Designing a minibinder against a WXG100 family protein

The target was a WXG100 family type VII secretion target from Actinomycetota.

Target sequence: MAMGTDVVQVDFAKLAQAAGDLDALSRTLQGHLDQLRGDVKPLRDLWVASGSEAAASWDKADHDLQNLIDGLSFYAKDFGARTQTAMETQQRGEVSRSSMFA

Starting binder: MSEEKFDKLLKRLKELLKALAKFRKKIVEVEKIEPASKYRASVKEERKNAKALEVASGVIENLEDLMKIVEESKKEEKS

The predicted pose of the binder on its target:
């Protein structure tokens, strides 16, 4: 069952890197969203006053983007933690099997 | 609203779109690790990835529509 799992060690490193990259991207997206909120505010007020649908379009984009960033951040952190746990569990199992023969 | 403020807003929207494209690309890259990732693969994880891609696509469309509206607002102010 464990035969052909030599790729697993390489995949753990790749998985950890990917989780870090996603986390960094989520922080970058949050920063852009924060600045955009400030930049849009006076124009959004104008859109509301003129009855433009653009205010609703912005509100939806803002809400959806915030949900996406939150989800990505959670996924990246959860994915990274599970990767680390899997690595530790595999190492512990290998040590345990080795000590059975000692 | 000044032309400078419209230009700054359009630039910010473009930066958001660029960062969102990178984010979407990275999710696709994570999915390519799947065949060797028995510790990552679960129905819930696959659904989260698919949902994130769906939301990212929808947000891109909304931001592109908003950029068009901002550009039209800028043109109207100039005339």

Every structure and outcome here was predicted by computer, and none was checked by experiment.

1. The first mutant was A19I/F23A/S37E/N62F. In the starting binder, our baseline, A19 touched target L29, F23 lay against target L22, L68 and L72, loop residue S37 met target L15, and N62 only grazed the target. The mutant was predicted to be the weaker binder. I19 reached target T28, L29 and H32, and F62 found target K60, but E37 made no lasting contact and A23 hardly reached the leucines. Removing a large ring from a hydrophobic patch was a plausible cause, though the edits were not separated.

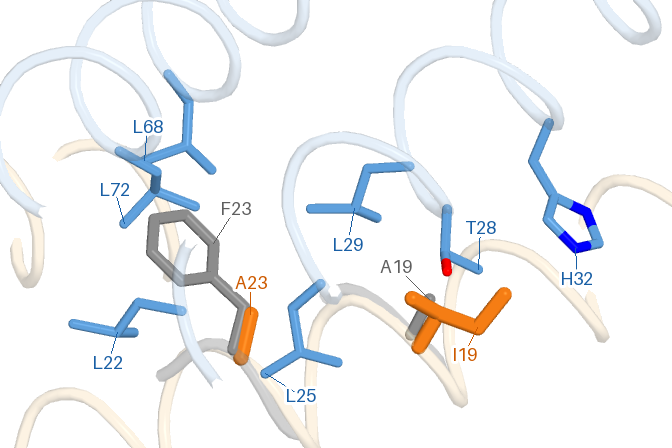
F23A and A19I near target L22, L29, H32, L68 and L72, with old side chains in gray, new ones in orange and target residues in blue. The close-ups each come from a single predicted structure, whose polar contacts are dashed; the text goes by what most predictions agree on, which may be fewer bonds.

2. R40L/V70Y changed a loop arginine that rested on target F79 and a valine in the binder's second helix that rested on target W47. The prediction flagged it as probably far looser than the baseline. No reliable bound arrangement emerged, so there were no new contacts to read. Tyrosine may have been too bulky for the valine's place.

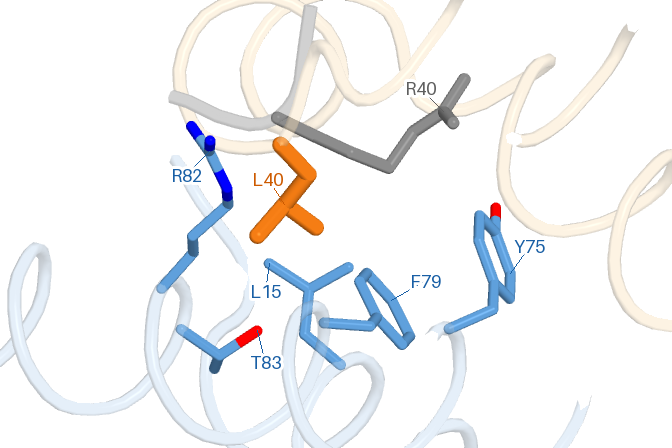
R40L with target L15, Y75, F79, R82 and T83.

3. Next came V30K/A36R/K48I/V70I. V30, in the binder's first helix, touched target L22 and F79, and V70 touched target W47, while A36 and K48 were peripheral. This mutant was modelled as a much worse binder than the baseline, and it could not be placed with confidence. A lysine charge between hydrophobic side chains could have been costly, but the other edits might have contributed.

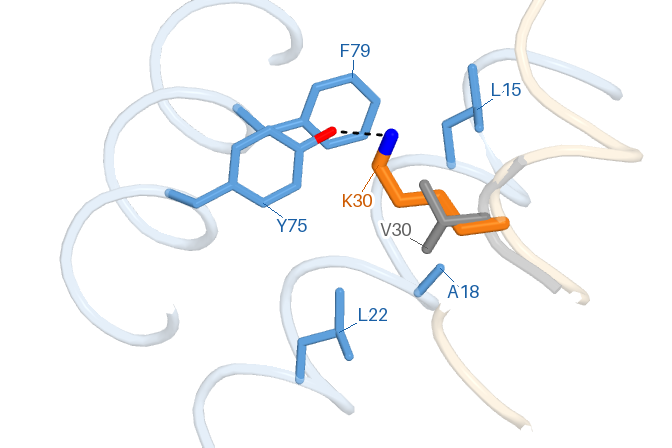
V30K with target L15, A18, L22, Y75 and F79.

4. M1W/V70M replaced the binder's first residue, which lay on target P42 and L43, and the valine beside target W47. The change was predicted to hurt binding badly. W1 kept the old contacts and added target L46, but M70 only brushed target W47. Two salt bridges also disappeared, from binder K8 to target D39 and from binder E45 to target R82. Flexible methionine perhaps seated the helix less well than compact valine.

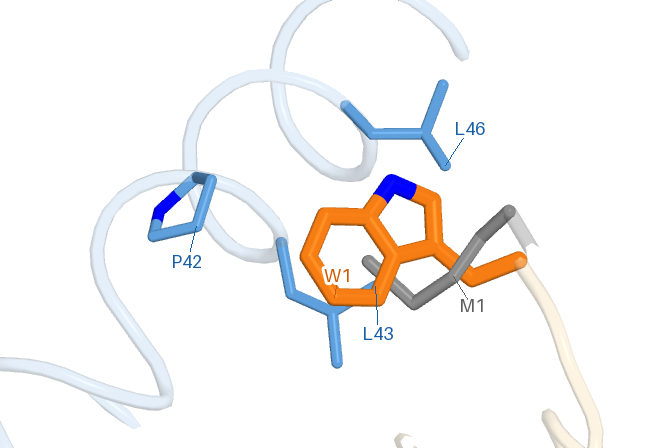
M1W with target P42, L43 and L46.

5. L66M/V70S edited the second helix, where L66 met target W58 and V70 met target W47. Compared with the baseline, it was by far the weaker binder in the prediction. M66 lay against target S57 and W58, but S70 held no steady contact. The binder shifted, its F6 leaving target L43 and its K8 leaving target D39. Since methionine preserved its contact, the small polar serine seemed the likelier cause.

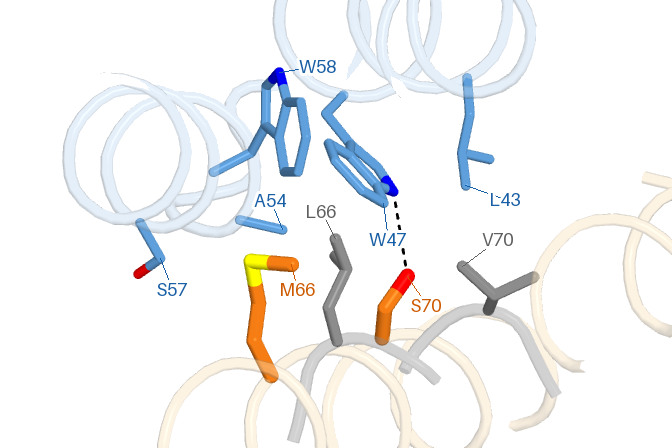
L66M and V70S with target L43, W47, A54, S57 and W58.

6. A56D/V70N altered an alanine at the edge of target L68 and, again, the valine on target W47. It was predicted to bind much more loosely than the baseline. The modelled complex was too uncertain to show contacts. Both edits put polar groups beside hydrophobic residues, where they might have given up water without gaining a partner.

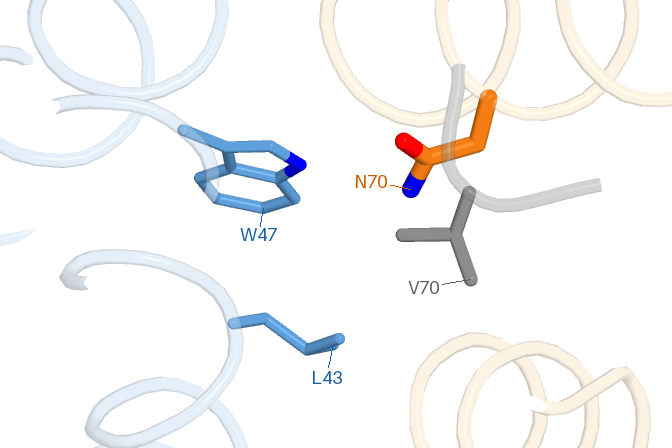
V70N with target L43 and W47.

7. L9Y/K22N/I69A/V70I involved both helices. L9 had touched target D39, V40 and L43, and K22 target L25. I69 and V70 shared target W47, with I69 also on target A54. This was computed to be a far worse binder than the baseline, with no dependable placement to explain why. Every mutant that replaced V70 had now fared very poorly, even with the similar isoleucine. That suggested a close fit for valine, although it was never edited alone.

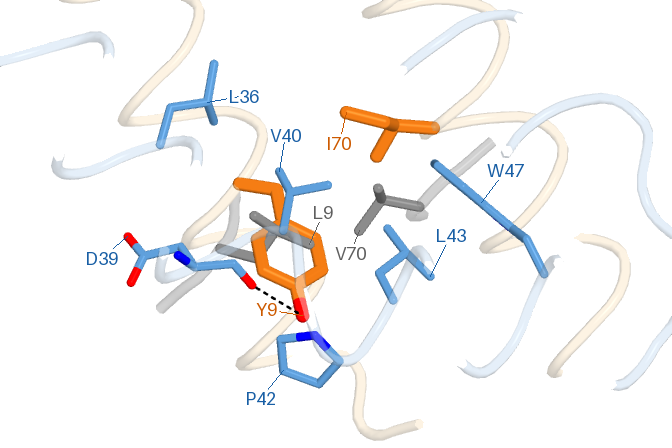
L9Y and V70I with target L36, D39, V40, L43 and W47.

8. Y39M/I69V changed a loop tyrosine lying on target F12 and A86 and shortened the isoleucine on target W47 and A54. The change was expected to hurt binding. M39 made no stable contact and V69 kept only target A54, although binder R40 picked up target A86 and binder S73 picked up target W47. Reduced hydrophobic packing at either edited site could have accounted for the loss.

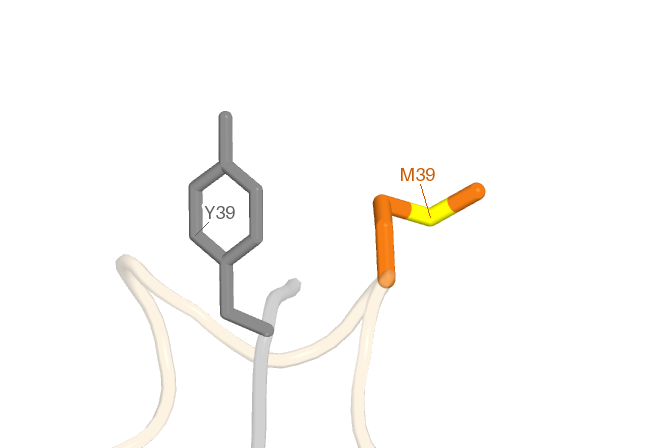
Y39M, with the old binder laid onto the new pose and no target residue near enough to draw.

9. F23V/I27E was built in the first helix, where F23 contacted target L22, L68 and L72 and I27 skimmed target L22. It was predicted to bind more weakly than the baseline. V23 touched target L25, L29 and L72, while E27 stayed at the margin of target L22 and L72. Valine probably filled the space less well than the ring, and a charge near leucines may have added to the cost.

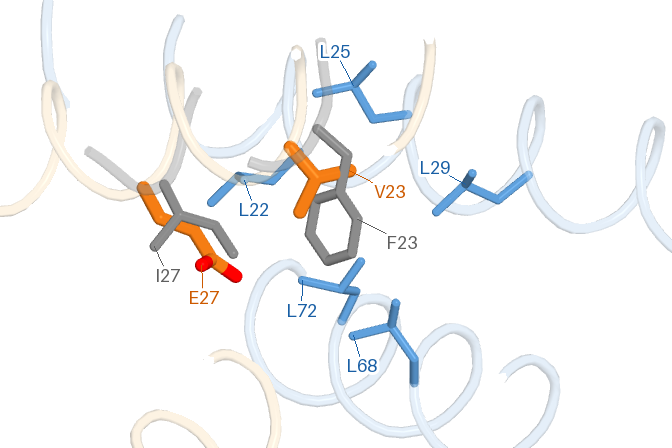
F23V and I27E with target L22, L25, L29, L68 and L72.

10. F23Y/A56M added a hydroxyl to that same ring among the target's leucines and lengthened the alanine near target L68. The prediction marked it as probably indistinguishable from the baseline, which stayed in place. Y23 lay against target L22, L25, S26, L72 and Y75 and hydrogen bonded to the backbone of that L72. M56 reached target L68 and L72. The site apparently accepted another aromatic ring, but the added contacts brought no clear gain.

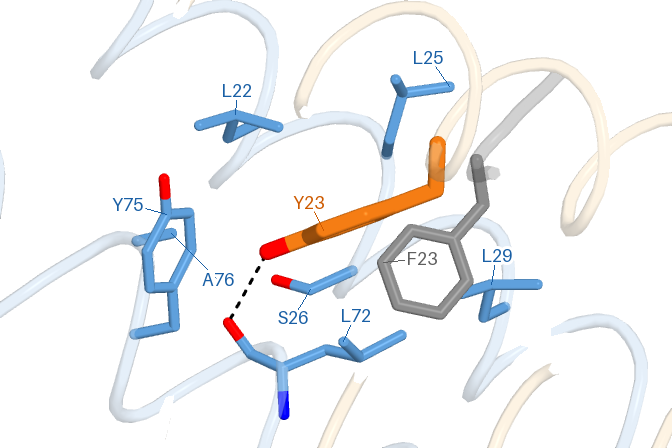
F23Y with target L22, L25, S26, L72 and Y75.

11. N62V/S73E changed two marginal residues of the second helix. N62 had skimmed target K60, A61 and D64, and S73 had skimmed target W47. This mutant was predicted to be a far better binder than the baseline. V62 settled against target A61 and L65, while E73 lay on target W47 and A54 and hydrogen bonded to target W47 and S52. Binder K5 also gained target P42 and L43. Valine plausibly suited the nonpolar surface, and glutamate could reach polar partners beyond serine's range, though neither edit was tested alone. Both were carried forward into the new baseline.

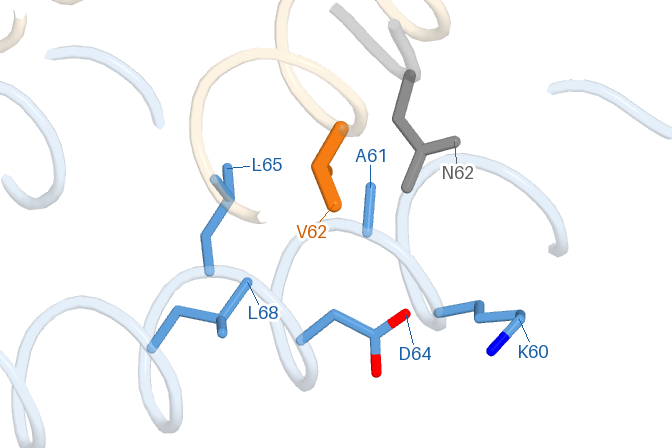
N62V with target K60, A61, D64, L65 and L68.

12. F23V/I69V followed. In the new baseline, F23 touched target L22, L25, S26, L72 and Y75, and I69 touched target A54. The change hurt predicted binding. V23 met target L25, L29 and L72, and V69 moved to target W47. The binder shifted, and its K5 and K8 lost their packing on target P42, L43 and D39. Both edits had appeared in earlier losing mutants, consistent with a need for bulk at one or both positions.

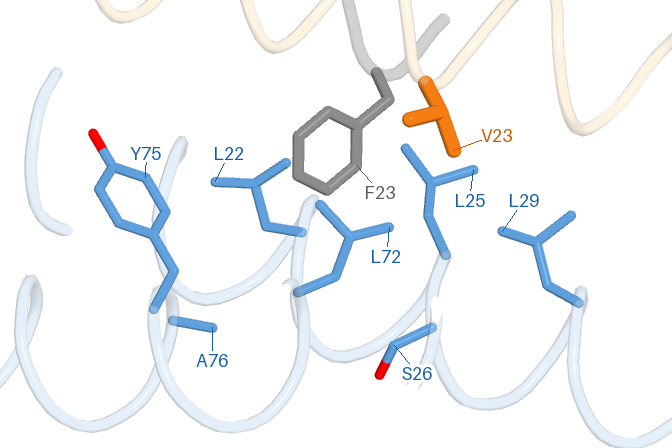
F23V with target L22, L25, S26, L29, L72 and Y75.

13. S2A/V59H replaced a serine that brushed target L43 and L46 and a second-helix valine that sat on target L68. In the model it was much the weaker binder. A2 had no lasting contact, whereas H59 touched target D64, L65 and L68. The wider contact did not itself explain the loss. A bigger, more polar ring may have suited the leucines poorly, or serine may have helped cap the binder's first helix.

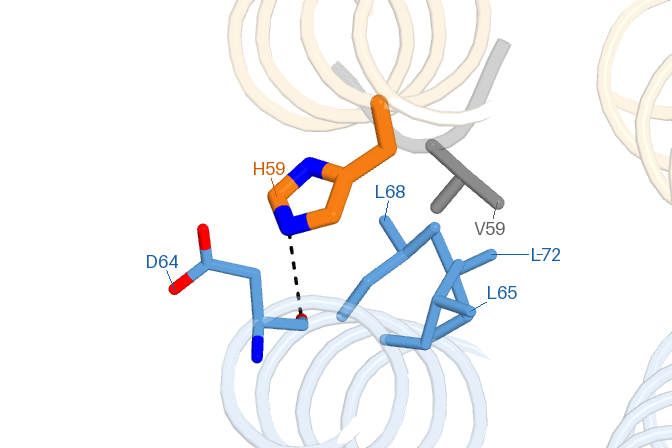
V59H with target D64, L65, L68 and L72.

14. In L20V/V30I/Y39V/L66M, the old L20 had touched target L29, V30 target F79, and L66 target W58 and A61. Loop residue Y39 no longer had a steady partner. The prediction flagged this mutant as probably tighter than the baseline. V20 largely withdrew, but I30 spanned target A18, L22 and F79, V39 found target F12, and M66 extended across target L36, W58, A61, D62 and L65. Fuller hydrophobic packing was the likely reason, with no single edit established as its source. All four entered the baseline.

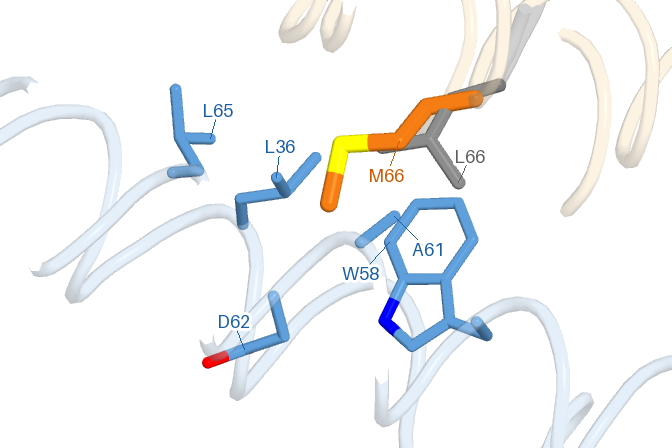
L66M with target L36, W58, A61, D62 and L65.

15. L9K/L16T/F23Y/K48W came next. L9 had contacted target L36, D39, V40 and W58, and L16 target L29, H32 and L36. F23 occupied the patch around target L22 and Y75, and K48 formed a salt bridge with target D78. This was computed to be a much worse binder than the baseline, and no trustworthy pose emerged. Since F23Y had been tolerated earlier, suspicion fell more on making two interface leucines polar, or on removing the salt bridge.

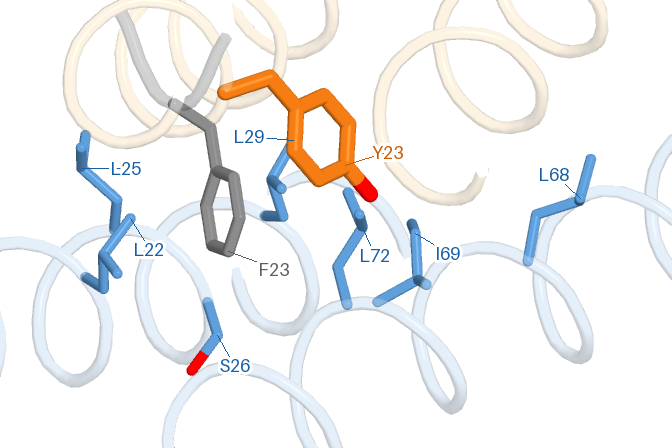
F23Y, with the mutant laid onto the earlier design's pose, near target L22, L25, S26, L29, L68 and L72.

16. L9K/L16M/F23L/E45Q revisited those three hydrophobic positions in the first helix and neutralized E45, the salt-bridge partner of target R82. The change was predicted to hurt binding. K9 hydrogen bonded to the backbone of target D39 but gave up target L36 and W58. M16 touched target H32 and L33, L23 lost target S26 and Y75, and Q45 only grazed target R82. The new hydrogen bond apparently could not offset the lost packing and charge pairing.

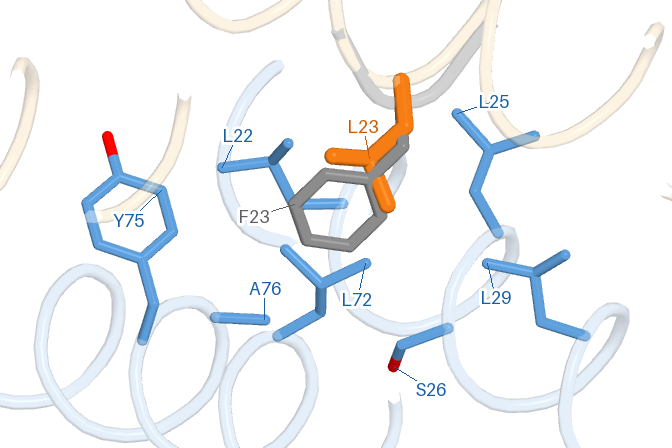
F23L with target L22, L25, S26, L72 and Y75.

17. I27V/E46R trimmed an isoleucine on target Y75 and reversed a second-helix charge that had no steady target contact. The mutant was predicted to be neither stronger nor weaker, and the baseline was kept. V27 still touched target Y75 and R46 remained free, although binder F23 lost target S26. Both positions seemed to have some latitude.

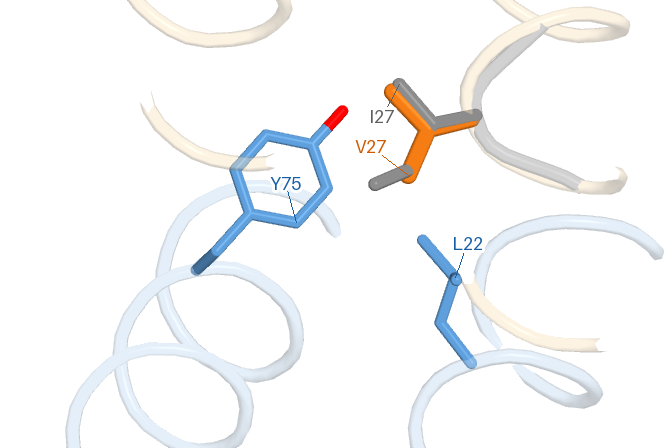
I27V with target L22 and Y75.

18. F23A/I27A/E45T/L63I altered F23 and I27, which shared target Y75, along with E45, paired with target R82, and L63, resting on target L65. It was predicted to bind more loosely than the baseline. A23 retained only target L25, and the other three new residues made no lasting contact. Binder N49 also lost its hydrogen bond to target Y75. As before, removing the ring at binder position 23 accompanied a loss, though the other vacated contacts may have shared the blame.

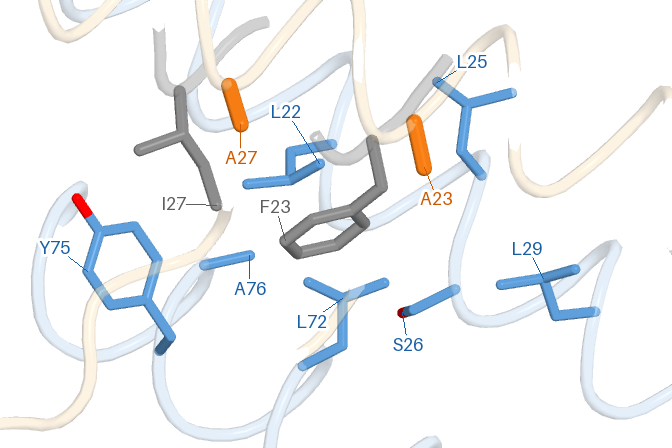
F23A and I27A with target L22, L25, S26, L72 and Y75.

19. S2E/K5A/R40L/E45D edited the binder's N-terminal end and the region around its loop. S2 had brushed target L43 and L46, and K5 lay on target P42 and L43. R40 hydrogen bonded to the backbone of target R82 despite their like charges, and E45 paired with that arginine's side chain. The change was neutral for predicted binding and was not kept. E2 touched target L46, A5 kept target L43, and L40 spread over target D11, F12, L15, A86 and M87, while the shorter D45 lost the salt bridge. Gains and losses may have cancelled.

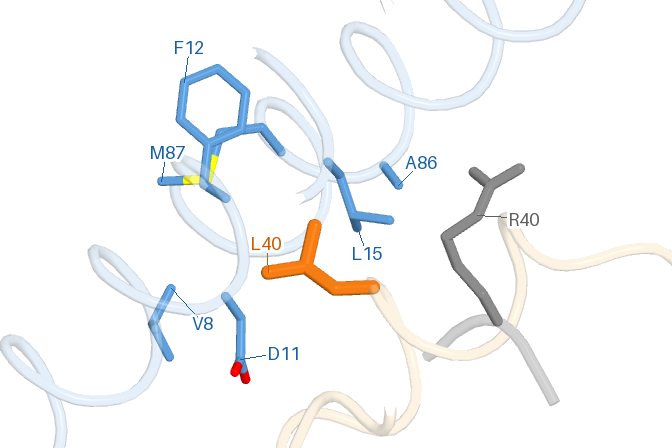
R40L, with the old binder laid onto the new pose, near target D11, F12, L15, A86 and M87.

The best design overall was mutant 14, which carried L20V/V30I/Y39V/N62V/L66M/S73E and was predicted to bind far better than the starting binder.

Final sequence: MSEEKFDKLLKRLKELLKAVAKFRKKIVEIEKIEPASKVRASVKEERKNAKALEVASGVIEVLEDMMKIVEEEKKEEKS

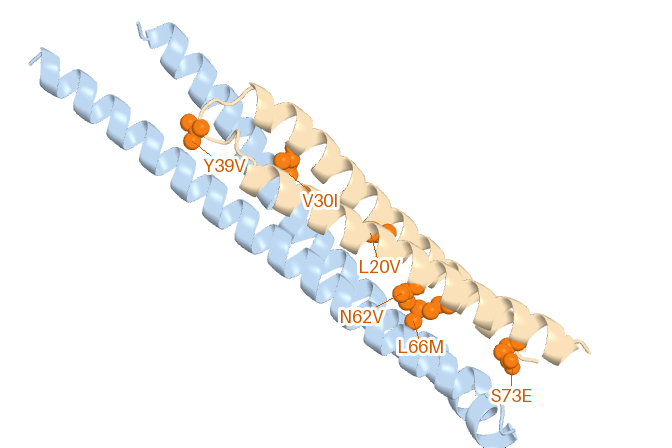
The whole final complex, with the target in pale blue, the binder in pale orange and side chains that differ from the start as orange spheres.

The predictions favored two helices presenting a long hydrophobic face. On the binder's first helix, L9, L13 and L16 covered the region around target L29, L36, V40 and W58, and I30 reached target L22 and F79. Between them, binder position 23 appeared to need an aromatic ring against target L22, L25, L72 and Y75. Tyrosine was tolerated in one setting, whereas every mutant with alanine, valine or leucine there lost ground.

On the second helix, the favored set was compact V59 and V62 along target A61, L65 and L68, followed by M66, I69 and V70 around the target tryptophans W47 and W58, with E73 beside target W47. The largest predicted gain came when binder positions 62 and 73 together turned from near misses into contacts. Charged residues bordered this face, with binder K8 and R12 pairing with target D39, binder K26 with target D21, binder E45 with target R82, and binder K48 with target D78.

The predictions argued against replacing V70, removing the ring at position 23, or putting polar side chains into the binder's hydrophobic face at positions 9, 16, 30, 56 or 59. Because edits always came in groups, these remained inferences about individual positions. Added contacts alone were not enough, and the favored designs matched side-chain size and polarity to the target surface.